Scientist: The target is a beta-galactosidase from the PVC group of bacteria, possibly a single domain of it: MVQRDPTRLVNIASGGNFWPVGDIVDAHRYPHPGFPFAQDLGGRFNGFVKVVGEFGGHGYPVKGHLWDAERENWGYGGLPKNEAEYKERVATSIRMLNELRAQGIAGGVYTQTTDVEGEINGLMTYDRKRIKIPAEQLAELTRVLFGK

The starting minibinder is: QLYRLRDVLLPVFPDLASPRITELLIRFVIENNFPDADGVEYRIERDGNVITISGYRDDDDDDQ

A model of the two together, with the target as the first chain:
């Protein structure tokens, strides 16, 4: 289930058996990450841990590894024209997450790990036999997040 | 037989996420991506500031 209401607050103190300094504020935005509470960051959400709990969803079809090649296969923002464009879209999402860092966003969760039926926006095919971006390339794409 | 439920990637900004805040984020991700987590074991792998969380559970194939 994908949570789509960017104004919902999530408090994990009772669910995690731990004592947070503040609650988590979670925003979901596709395909590129965004945080729609910008004017609340110093106000009502000051002291909260801020995350983009869902972003990305960039689709890419891997021939021979689609759950059903005969149905519509989709990803957020439409399918890229080739592998290079797919990787560039992922890189752009990562760069945009890094830009949110200046607004105090502590991290993001990339959607998603595995394709689900015609929703081919995973980093891996539905059968888990093909990784769309090899680990070394993904690490290189995410280096900007740790460039300090 | 254990089935891998989901891999979840969580990039964490080290200058914004202390180890304590990182632990909070990991628990948040687990609760939002693996709800009703009775019997689920989690493996947490860290490569620099990218955290991968994998959940495992005994097959809950109902009768077949």
């Amino acid at each position: 289930m994908v949570q789509r209401d960017p104004t919902r607050l999530v408090n994990i103190a009772s669910g995690g058996n731990f004592w947070p300094v503040g609650d988590i504020v979670d925003a979901h935005r596709y395909p590129h990450p965004g945080f729609p509470f910008a004017q609340d960051l110093g106000g009502r959400f000051n002291g909260f841990v801020k995350v983009v709990g869902e972003f990305g969803g960039h689709g890419y079809p891997v021939k021979g590894h689609l759950w059903d090649a005969e149905r519509e296969n989709w990803g957020y923002g439409g399918l890229p024209k080739n592998e290079a464009e797919y990787k560039e879209r992922v890189a752009t999402s990562i760069r945009m997450l890094n830009e949110l860092r200046a607004q105090g966003i502590a991290g993001g969760v990339y959607t998603q790990t595995t394709d689900v039926e015609g929703e081919i926006n995973g980093l891996m095919t539905y059968d888990r036999k093909r990784i769309k971006i090899p680990a070394e390339q993904l690490a290189e794409l995410t280096r900007v997040l740790f460039g300090k | 037989q254990l089935y891998r439920l989901r891999d979840v990637l969580l990039p964490v900004f080290p200058d914004l996420a202390s180890p304590r805040i990182t632990e909070l984020l990991i628990r948040f991700v687990i609760e939002n991506n693996f709800p009703d987590a009775d019997g689920v074991e989690y493996r947490i792998e860290r490569d620099g500031n990218v955290i991968t969380i994998s959940g495992y559970r005994d097959d809950d194939d109902d009768d077949q």

Colleague: All the structures and binding outcomes here are model predictions, with no experimental measurement behind them.

Scientist: The first mutant changes the binder's Phe13 to Glu in a loop and Leu24 to Ile in the helix. What happens?

Colleague: Neither has reliable contacts to begin with, because the model cannot place the starting design with confidence. The mutant ranks lower. Its placement is also uncertain, so contacts offer no explanation, and the starting design stays.

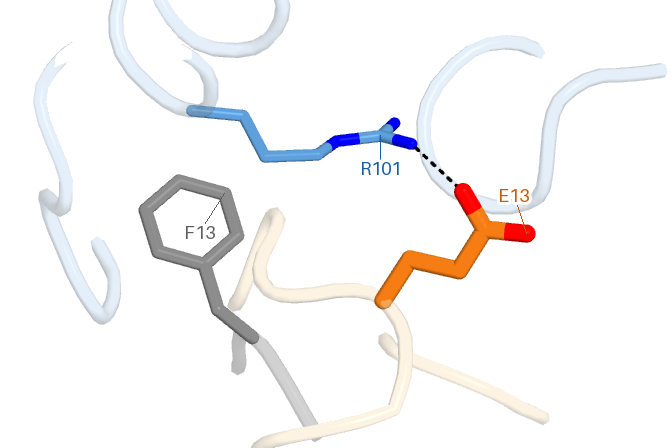
Phe13 to Glu near target Arg101, with the old binder laid onto the new pose, the old side chain gray, the new one orange and target residues blue. In every panel, a dashed line is a polar contact in that particular model; some don't hold up in repeat predictions, and the text doesn't count them.

Scientist: What about Pro11 to Ile, in the binder's first strand?

Colleague: Pro11 likewise has no dependable partners. The modelled interaction gets much stronger, and this becomes the best design so far. The binder now docks confidently, with Ile11 against the target's Leu97 and Phe146 and its backbone hydrogen-bonded to that of target Gly108. Proline lacks a backbone NH, so isoleucine probably enables strand pairing while also covering a hydrophobic patch.

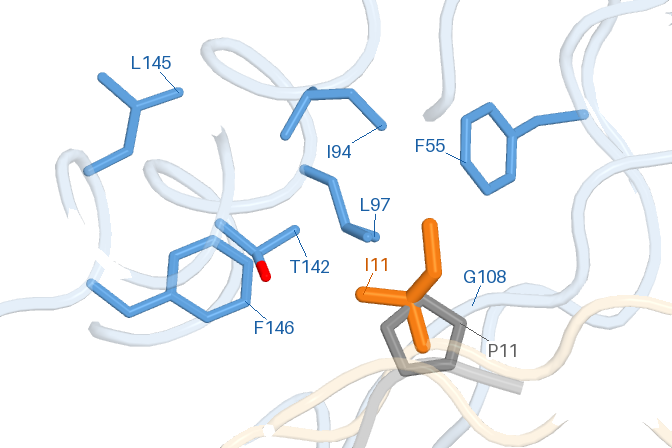
Pro11 to Ile, with target Leu97, Gly108, Leu145 and Phe146.

Scientist: With Ile11 in place, how does Ala17 to Gly fare?

Colleague: This loop alanine only grazes the target's Ala106. The mutant ranks far lower. Gly17 has no lasting contact, and elsewhere binder Phe13 trades target Phe146 for Leu145, while binder Asp47 loses its salt bridge to target Arg143. Glycine may make the loop too flexible to hold its neighbors in position.

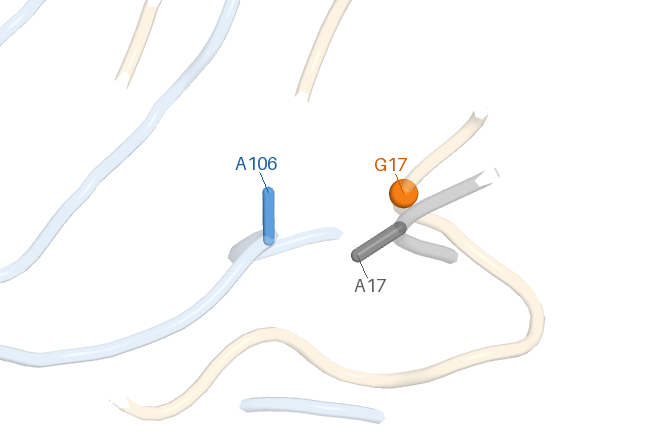
Ala17 to Gly, beside target Ala106.

Scientist: Suppose we change Leu10 to Tyr and Asp47 to Ser.

Colleague: Leu10, in the first strand, brushes the target's Gly108 and Val109. Asp47, in the second, meets target Ala139 and pairs with Arg143. The predicted effect is strongly negative. Tyr10 lies against target Gly107 and Gly108, the salt bridge disappears and the binder shifts. Either the ring's bulk or the lost charge could be responsible.

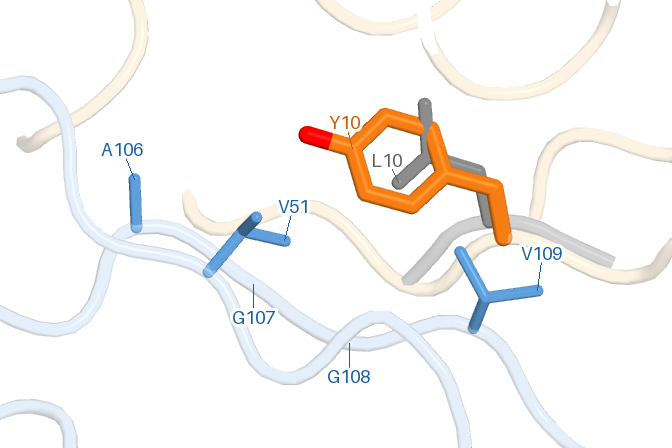
Leu10 to Tyr, with target Gly107, Gly108 and Val109.

Scientist: And Asp7 to Ser?

Colleague: Asp7, in the first strand, rests on the target's Thr113 and hydrogen-bonds to it through the binder backbone. The change is predicted to be harmless, though it isn't kept. Serine preserves both interactions, which suggests the charge is dispensable.

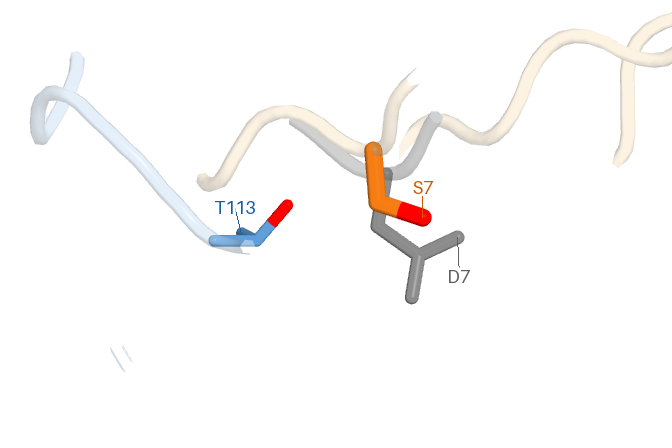
Asp7 to Ser, beside target Thr113.

Scientist: What if Val12 to Leu, Pro14 to Gln and Asn49 to Tyr come together?

Colleague: Strand residue Val12 skims the target's Ala106, Gly107 and Phe146. In the loops, Pro14 just reaches target Arg101, while Asn49 hydrogen-bonds to target Thr142 and touches Phe146. The mutant is far inferior by the score. Leu12 remains marginal, Gln14 finds no regular partner, and Tyr49 keeps Phe146 but loses the hydrogen bond. The binder moves and gives up Asp47's salt bridge, but no single change can be blamed.

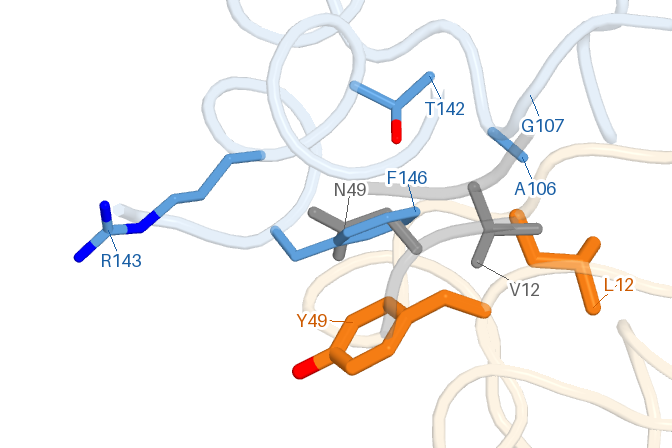
Asn49 to Tyr and Val12 to Leu, with target Ala106, Thr142 and Phe146.

Scientist: Does Pro35 to Lys make a difference?

Colleague: Pro35 sits in a loop without persistent target contact. The ranking is essentially unchanged. Lysine finds no partner either, which probably explains the indifference.

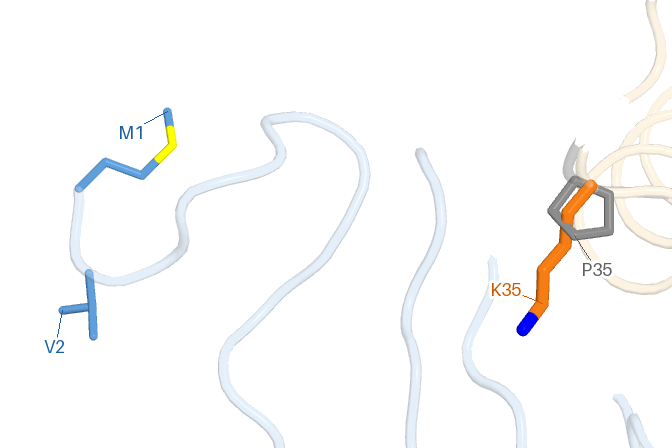
Pro35 to Lys, with target Met1 and Val2.

Scientist: How about Asp7 to Asn?

Colleague: We still have aspartate there, against the target's Thr113. The predicted effect is neutral. Asparagine keeps the contact and the backbone hydrogen bond, again suggesting no need for the charge.

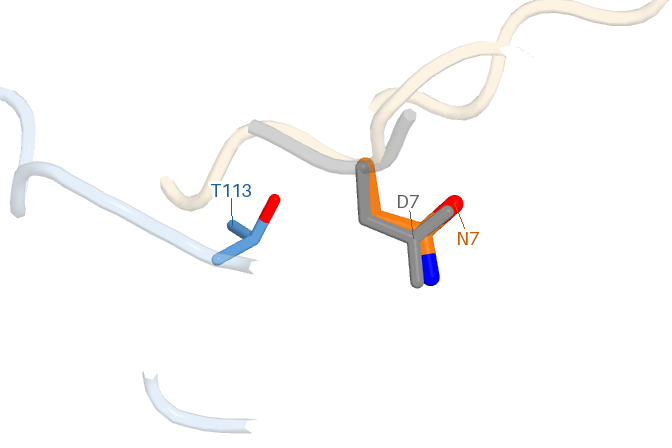
Asp7 to Asn, beside target Thr113.

Scientist: What does Leu16 to Met do?

Colleague: This loop leucine lies across the target's Arg101, Gly104 and Ala106. The modelled interaction stays about as strong. Methionine retains only Ala106, but the binder shifts and Asp7 gains hydrogen bonds to target Thr113 and Thr114, perhaps compensating. Leucine stays.

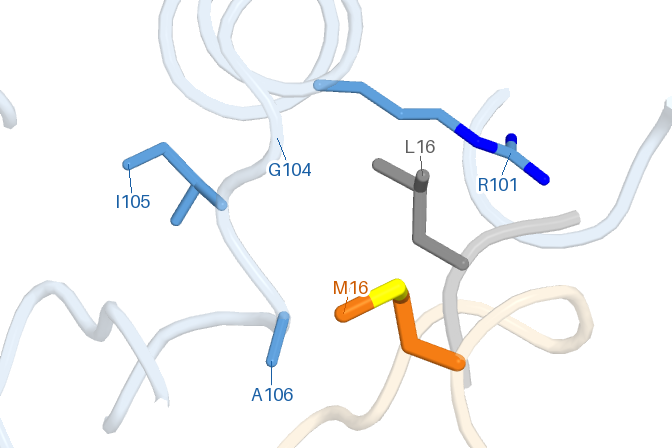
Leu16 to Met, with target Arg101, Gly104, Ile105 and Ala106.

Scientist: Consider Ile11 to Asn, Phe13 to Glu and Ala37 to Val.

Colleague: Ile11 covers the target's Leu97 and Phe146. Phe13 shares those, also reaches Asn98, Arg101 and the Ile105 to Gly107 stretch, and pairs its backbone with Ala106. Loop residue Ala37 has no regular partner. Together the changes are predicted to be very harmful, and the model can no longer place the binder reliably. Polar groups on the hydrophobic patch are a plausible cause, though none is tested alone.

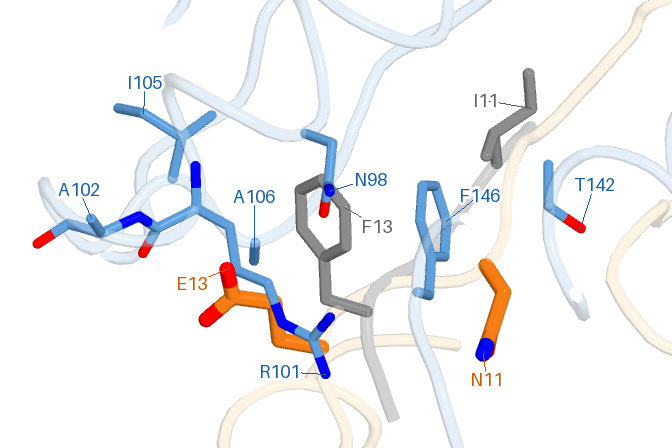
Phe13 to Glu and Ile11 to Asn, laid onto the earlier pose, with target Arg101, Ile105, Ala106 and Phe146.

Scientist: And Phe34 to Gly?

Colleague: Phe34 is a loop residue with no sustained target contact. The mutant ranks about level. Glycine makes none either, so the ring seems to add little to this interface.

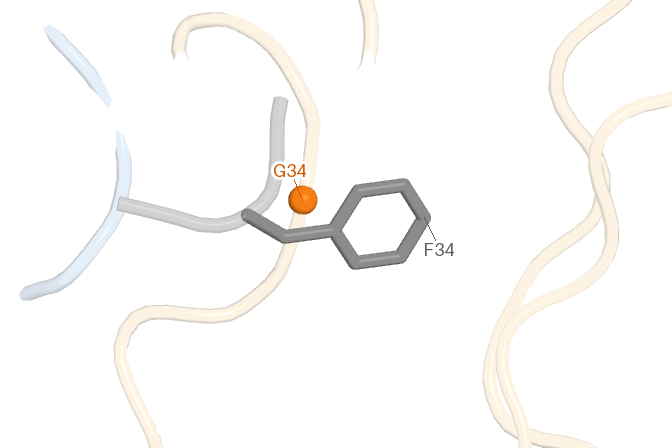
Phe34 to Gly, with no target residue close enough to draw.

Scientist: What comes of Asp7 to Gln?

Colleague: Again we start from aspartate's contact and backbone bond with the target's Thr113. The mutant is comparable by the score. Glutamine only brushes Thr113 and loses that bond, so even the bond appears expendable here.

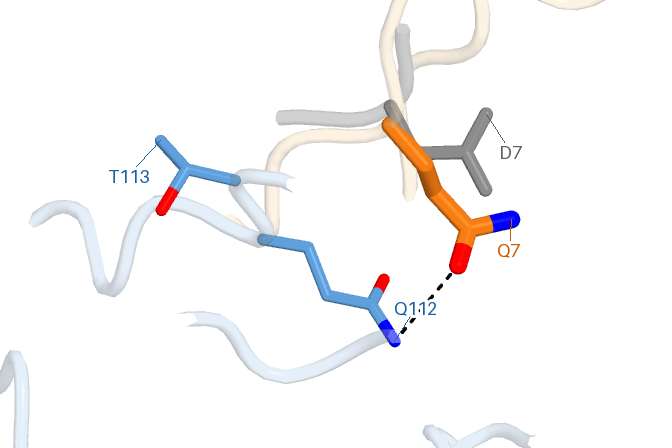
Asp7 to Gln, with target Gln112 and Thr113.

Scientist: Take Leu9 to Trp with Leu10 to Gly.

Colleague: In the first strand, Leu9 pairs its backbone with the target's Tyr110, and Leu10 lightly meets Gly108 and Val109. The modelled interaction gets much weaker. Trp9 keeps the pairing and reaches target Ile94, Leu123, Leu138 and Thr142, while Gly10 stays marginal. But the binder shifts, and Ile11 and Phe13 both move from target Phe146 to Leu145. Tryptophan may displace the strand, or glycine may loosen it.

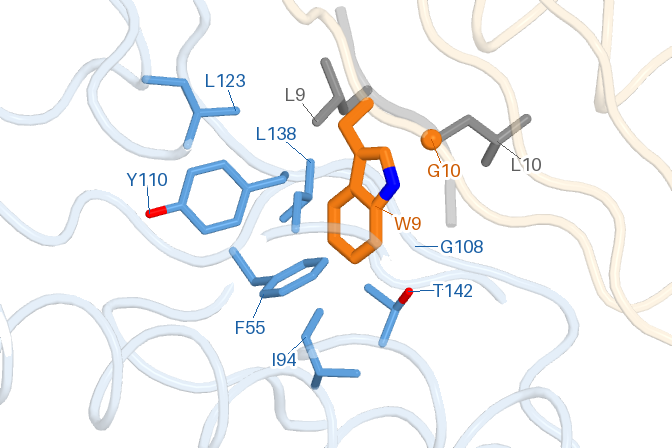
Leu9 to Trp and Leu10 to Gly, with target Ile94, Gly108, Tyr110, Leu123 and Leu138.

Scientist: What about Leu9 to Ile with Phe13 to Pro?

Colleague: Leu9 has that bond to the target's Tyr110, and Phe13 its broad contact around Leu97, Arg101 and Ala106. The pair is predicted to be harmless but isn't adopted. Pro13 retains only Arg101. However, Ile9 adds target Thr113 and Leu138, and binder Pro14 picks up Phe146. Such gains may offset the lost ring, so Phe13 is evidently not indispensable.

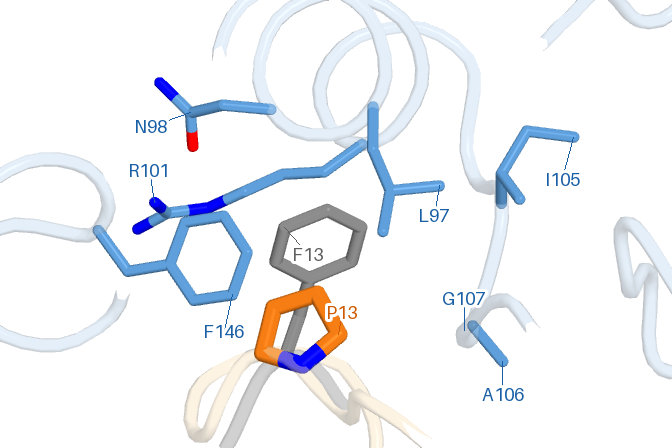
Phe13 to Pro, with target Leu97, Arg101, Ala106 and Phe146.

Scientist: How do Leu16 to Val, Leu25 to Arg and Ala37 to Leu fare?

Colleague: Leu16 spans the target's Arg101, Gly104 and Ala106, helix residue Leu25 sits on target Val49 and Val51, and Ala37 is unengaged. This mutant ranks much lower. Val16 loses Arg101, Arg25 swaps Val49 for Gly107, Leu37 stays free, and the binder shifts. A charge on those valines looks unfavorable, although its effect isn't isolated.

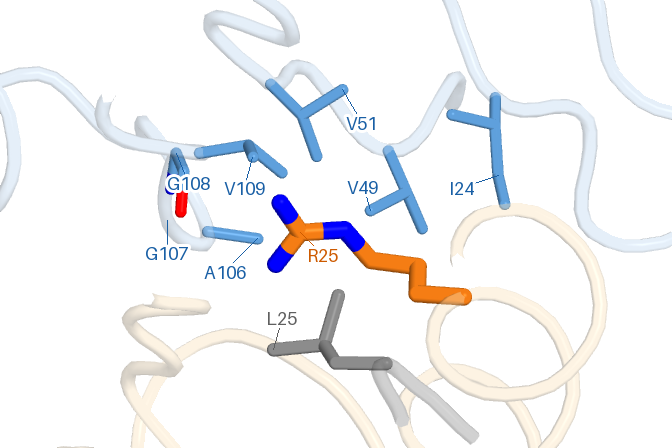
Leu25 to Arg, with target Val49, Val51 and Gly107.

Scientist: Now Arg4 to Leu, Leu5 to Ile and Leu16 to Ile?

Colleague: In the first strand, Arg4 lies against the target's like-charged Arg128, to which Leu5's backbone hydrogen-bonds. Leu16 has the same loop contacts as before. The predicted effect is positive, and all three enter the best design so far. Leu4 still touches Arg128, Ile5 only grazes it, and Ile16 adds target Ile105. Relieved repulsion and a snugger loop could each contribute.

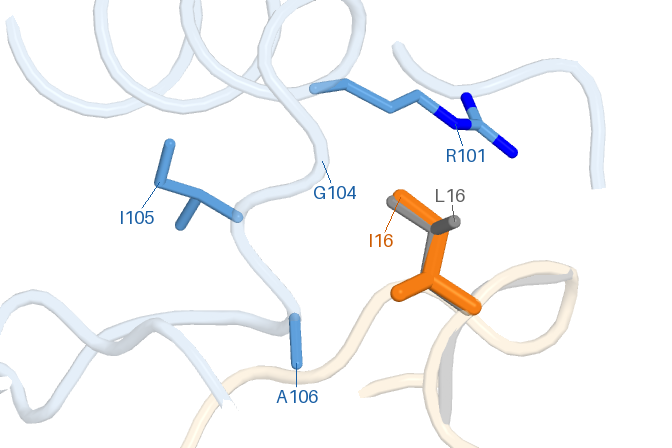
Leu16 to Ile, with target Arg101, Gly104, Ile105 and Ala106.

Scientist: From there, what about Leu9 to Phe, Ala17 to Glu and Leu25 to Ile?

Colleague: Leu9 now touches the target's Thr113 besides pairing with Tyr110. Ala17 skims Ala106, and Leu25 covers Val49 and Val51. The mutant is inferior by the score. Phe9 adds target Leu123, Ala135 and Leu138, and Ile25 adds Ala106, while Glu17 loses its contact and binder Ile16 leaves Ile105. The added contacts don't explain the drop, but disturbing the loop at position 17 might.

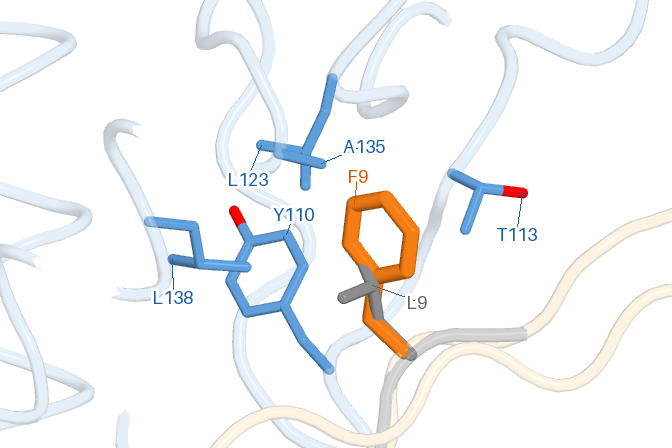
Leu9 to Phe, with target Tyr110, Thr113, Leu123, Ala135 and Leu138.

Scientist: And Leu9 to Thr with Asp15 to Asn?

Colleague: Leu9 meets the target's Tyr110 and Thr113, and loop residue Asp15 forms a salt bridge with target Arg101. The pair is predicted to be helpful, giving a new best design so far. Thr9 keeps the Tyr110 pairing and hydrogen-bonds to Thr113 through backbone and side chain. Asn15 only brushes target Arg101 and Gly147. The binder shifts, and Asp7 bonds to target Thr114. These polar contacts may outweigh the lost salt bridge, though the changes aren't separated.

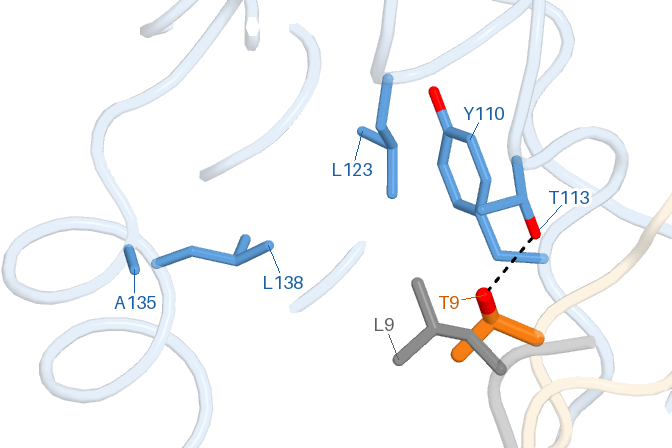
Leu9 to Thr, with target Tyr110, Thr113 and Leu138.

Scientist: What happens with Arg6 to Tyr and Leu25 to Phe?

Colleague: Arg6, in the first strand, lightly touches the target's Thr111, Gln112 and Val116, and Leu25 still covers Val49 and Val51. The mutant ranks lower. Tyr6 stays peripheral, while Phe25 leaves Val49 and reaches Gly107 through Val109. Binder Phe28 loses target Val51 and Gly53, and binder Asn32 loses its hydrogen bond to target Glu54. The larger ring may unseat the helix, though Tyr6 could contribute.

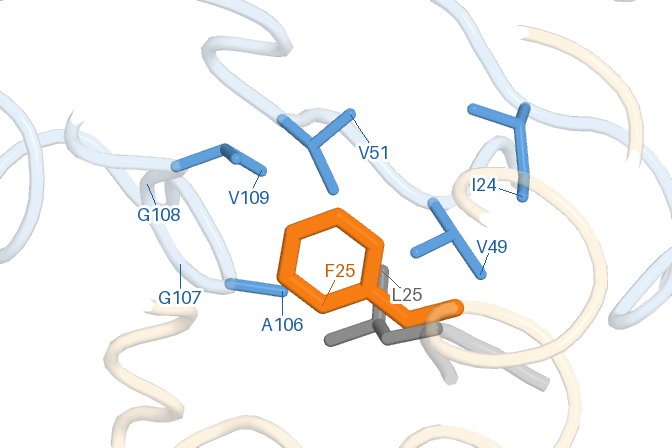
Leu25 to Phe, with target Val49, Val51, Gly107, Gly108 and Val109.

Scientist: Which design is best overall?

Colleague: The one carrying Arg4 to Leu, Leu5 to Ile, Leu9 to Thr, Pro11 to Ile, Asp15 to Asn and Leu16 to Ile. It ranks far higher than the start and has a confidently predicted interface: QLYLIRDVTLIVFPNIASPRITELLIRFVIENNFPDADGVEYRIERDGNVITISGYRDDDDDDQ

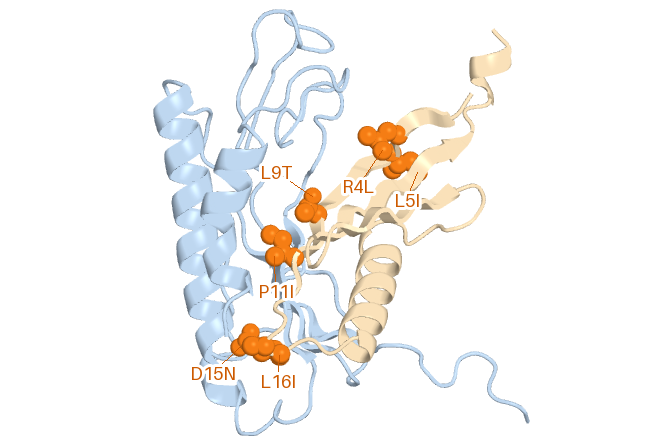
The final complex, with the target pale blue, the binder pale orange and side chains that differ from the start as orange spheres.

Scientist: So what does this target want from a binder?

Colleague: The predictions favor a strand whose backbone at positions 7, 9, 11 and 13 pairs with the target's Thr113, Tyr110, Gly108 and Ala106. The clearest gain is isoleucine replacing proline at 11, ending up against target Leu145 and Phe146. Phe13 covers the neighboring patch around Leu97, although a mutant with proline there holds level.

With less certainty, since these changes come in groups, the predictions favor small, polar threonine at 9, an uncharged residue at 4 near target Arg128, and isoleucine at 16. Position 7 accepts several polar side chains, and the changes at 34 and 35 matter little. On the helix, Leu25 and Phe28 cover the target surface around Val51, and every mutant replacing Leu25 ranks lower.

The predictions argue against glycine at 17 and, more tentatively, against replacing Leu10, putting large rings at 9, or making both 11 and 13 polar.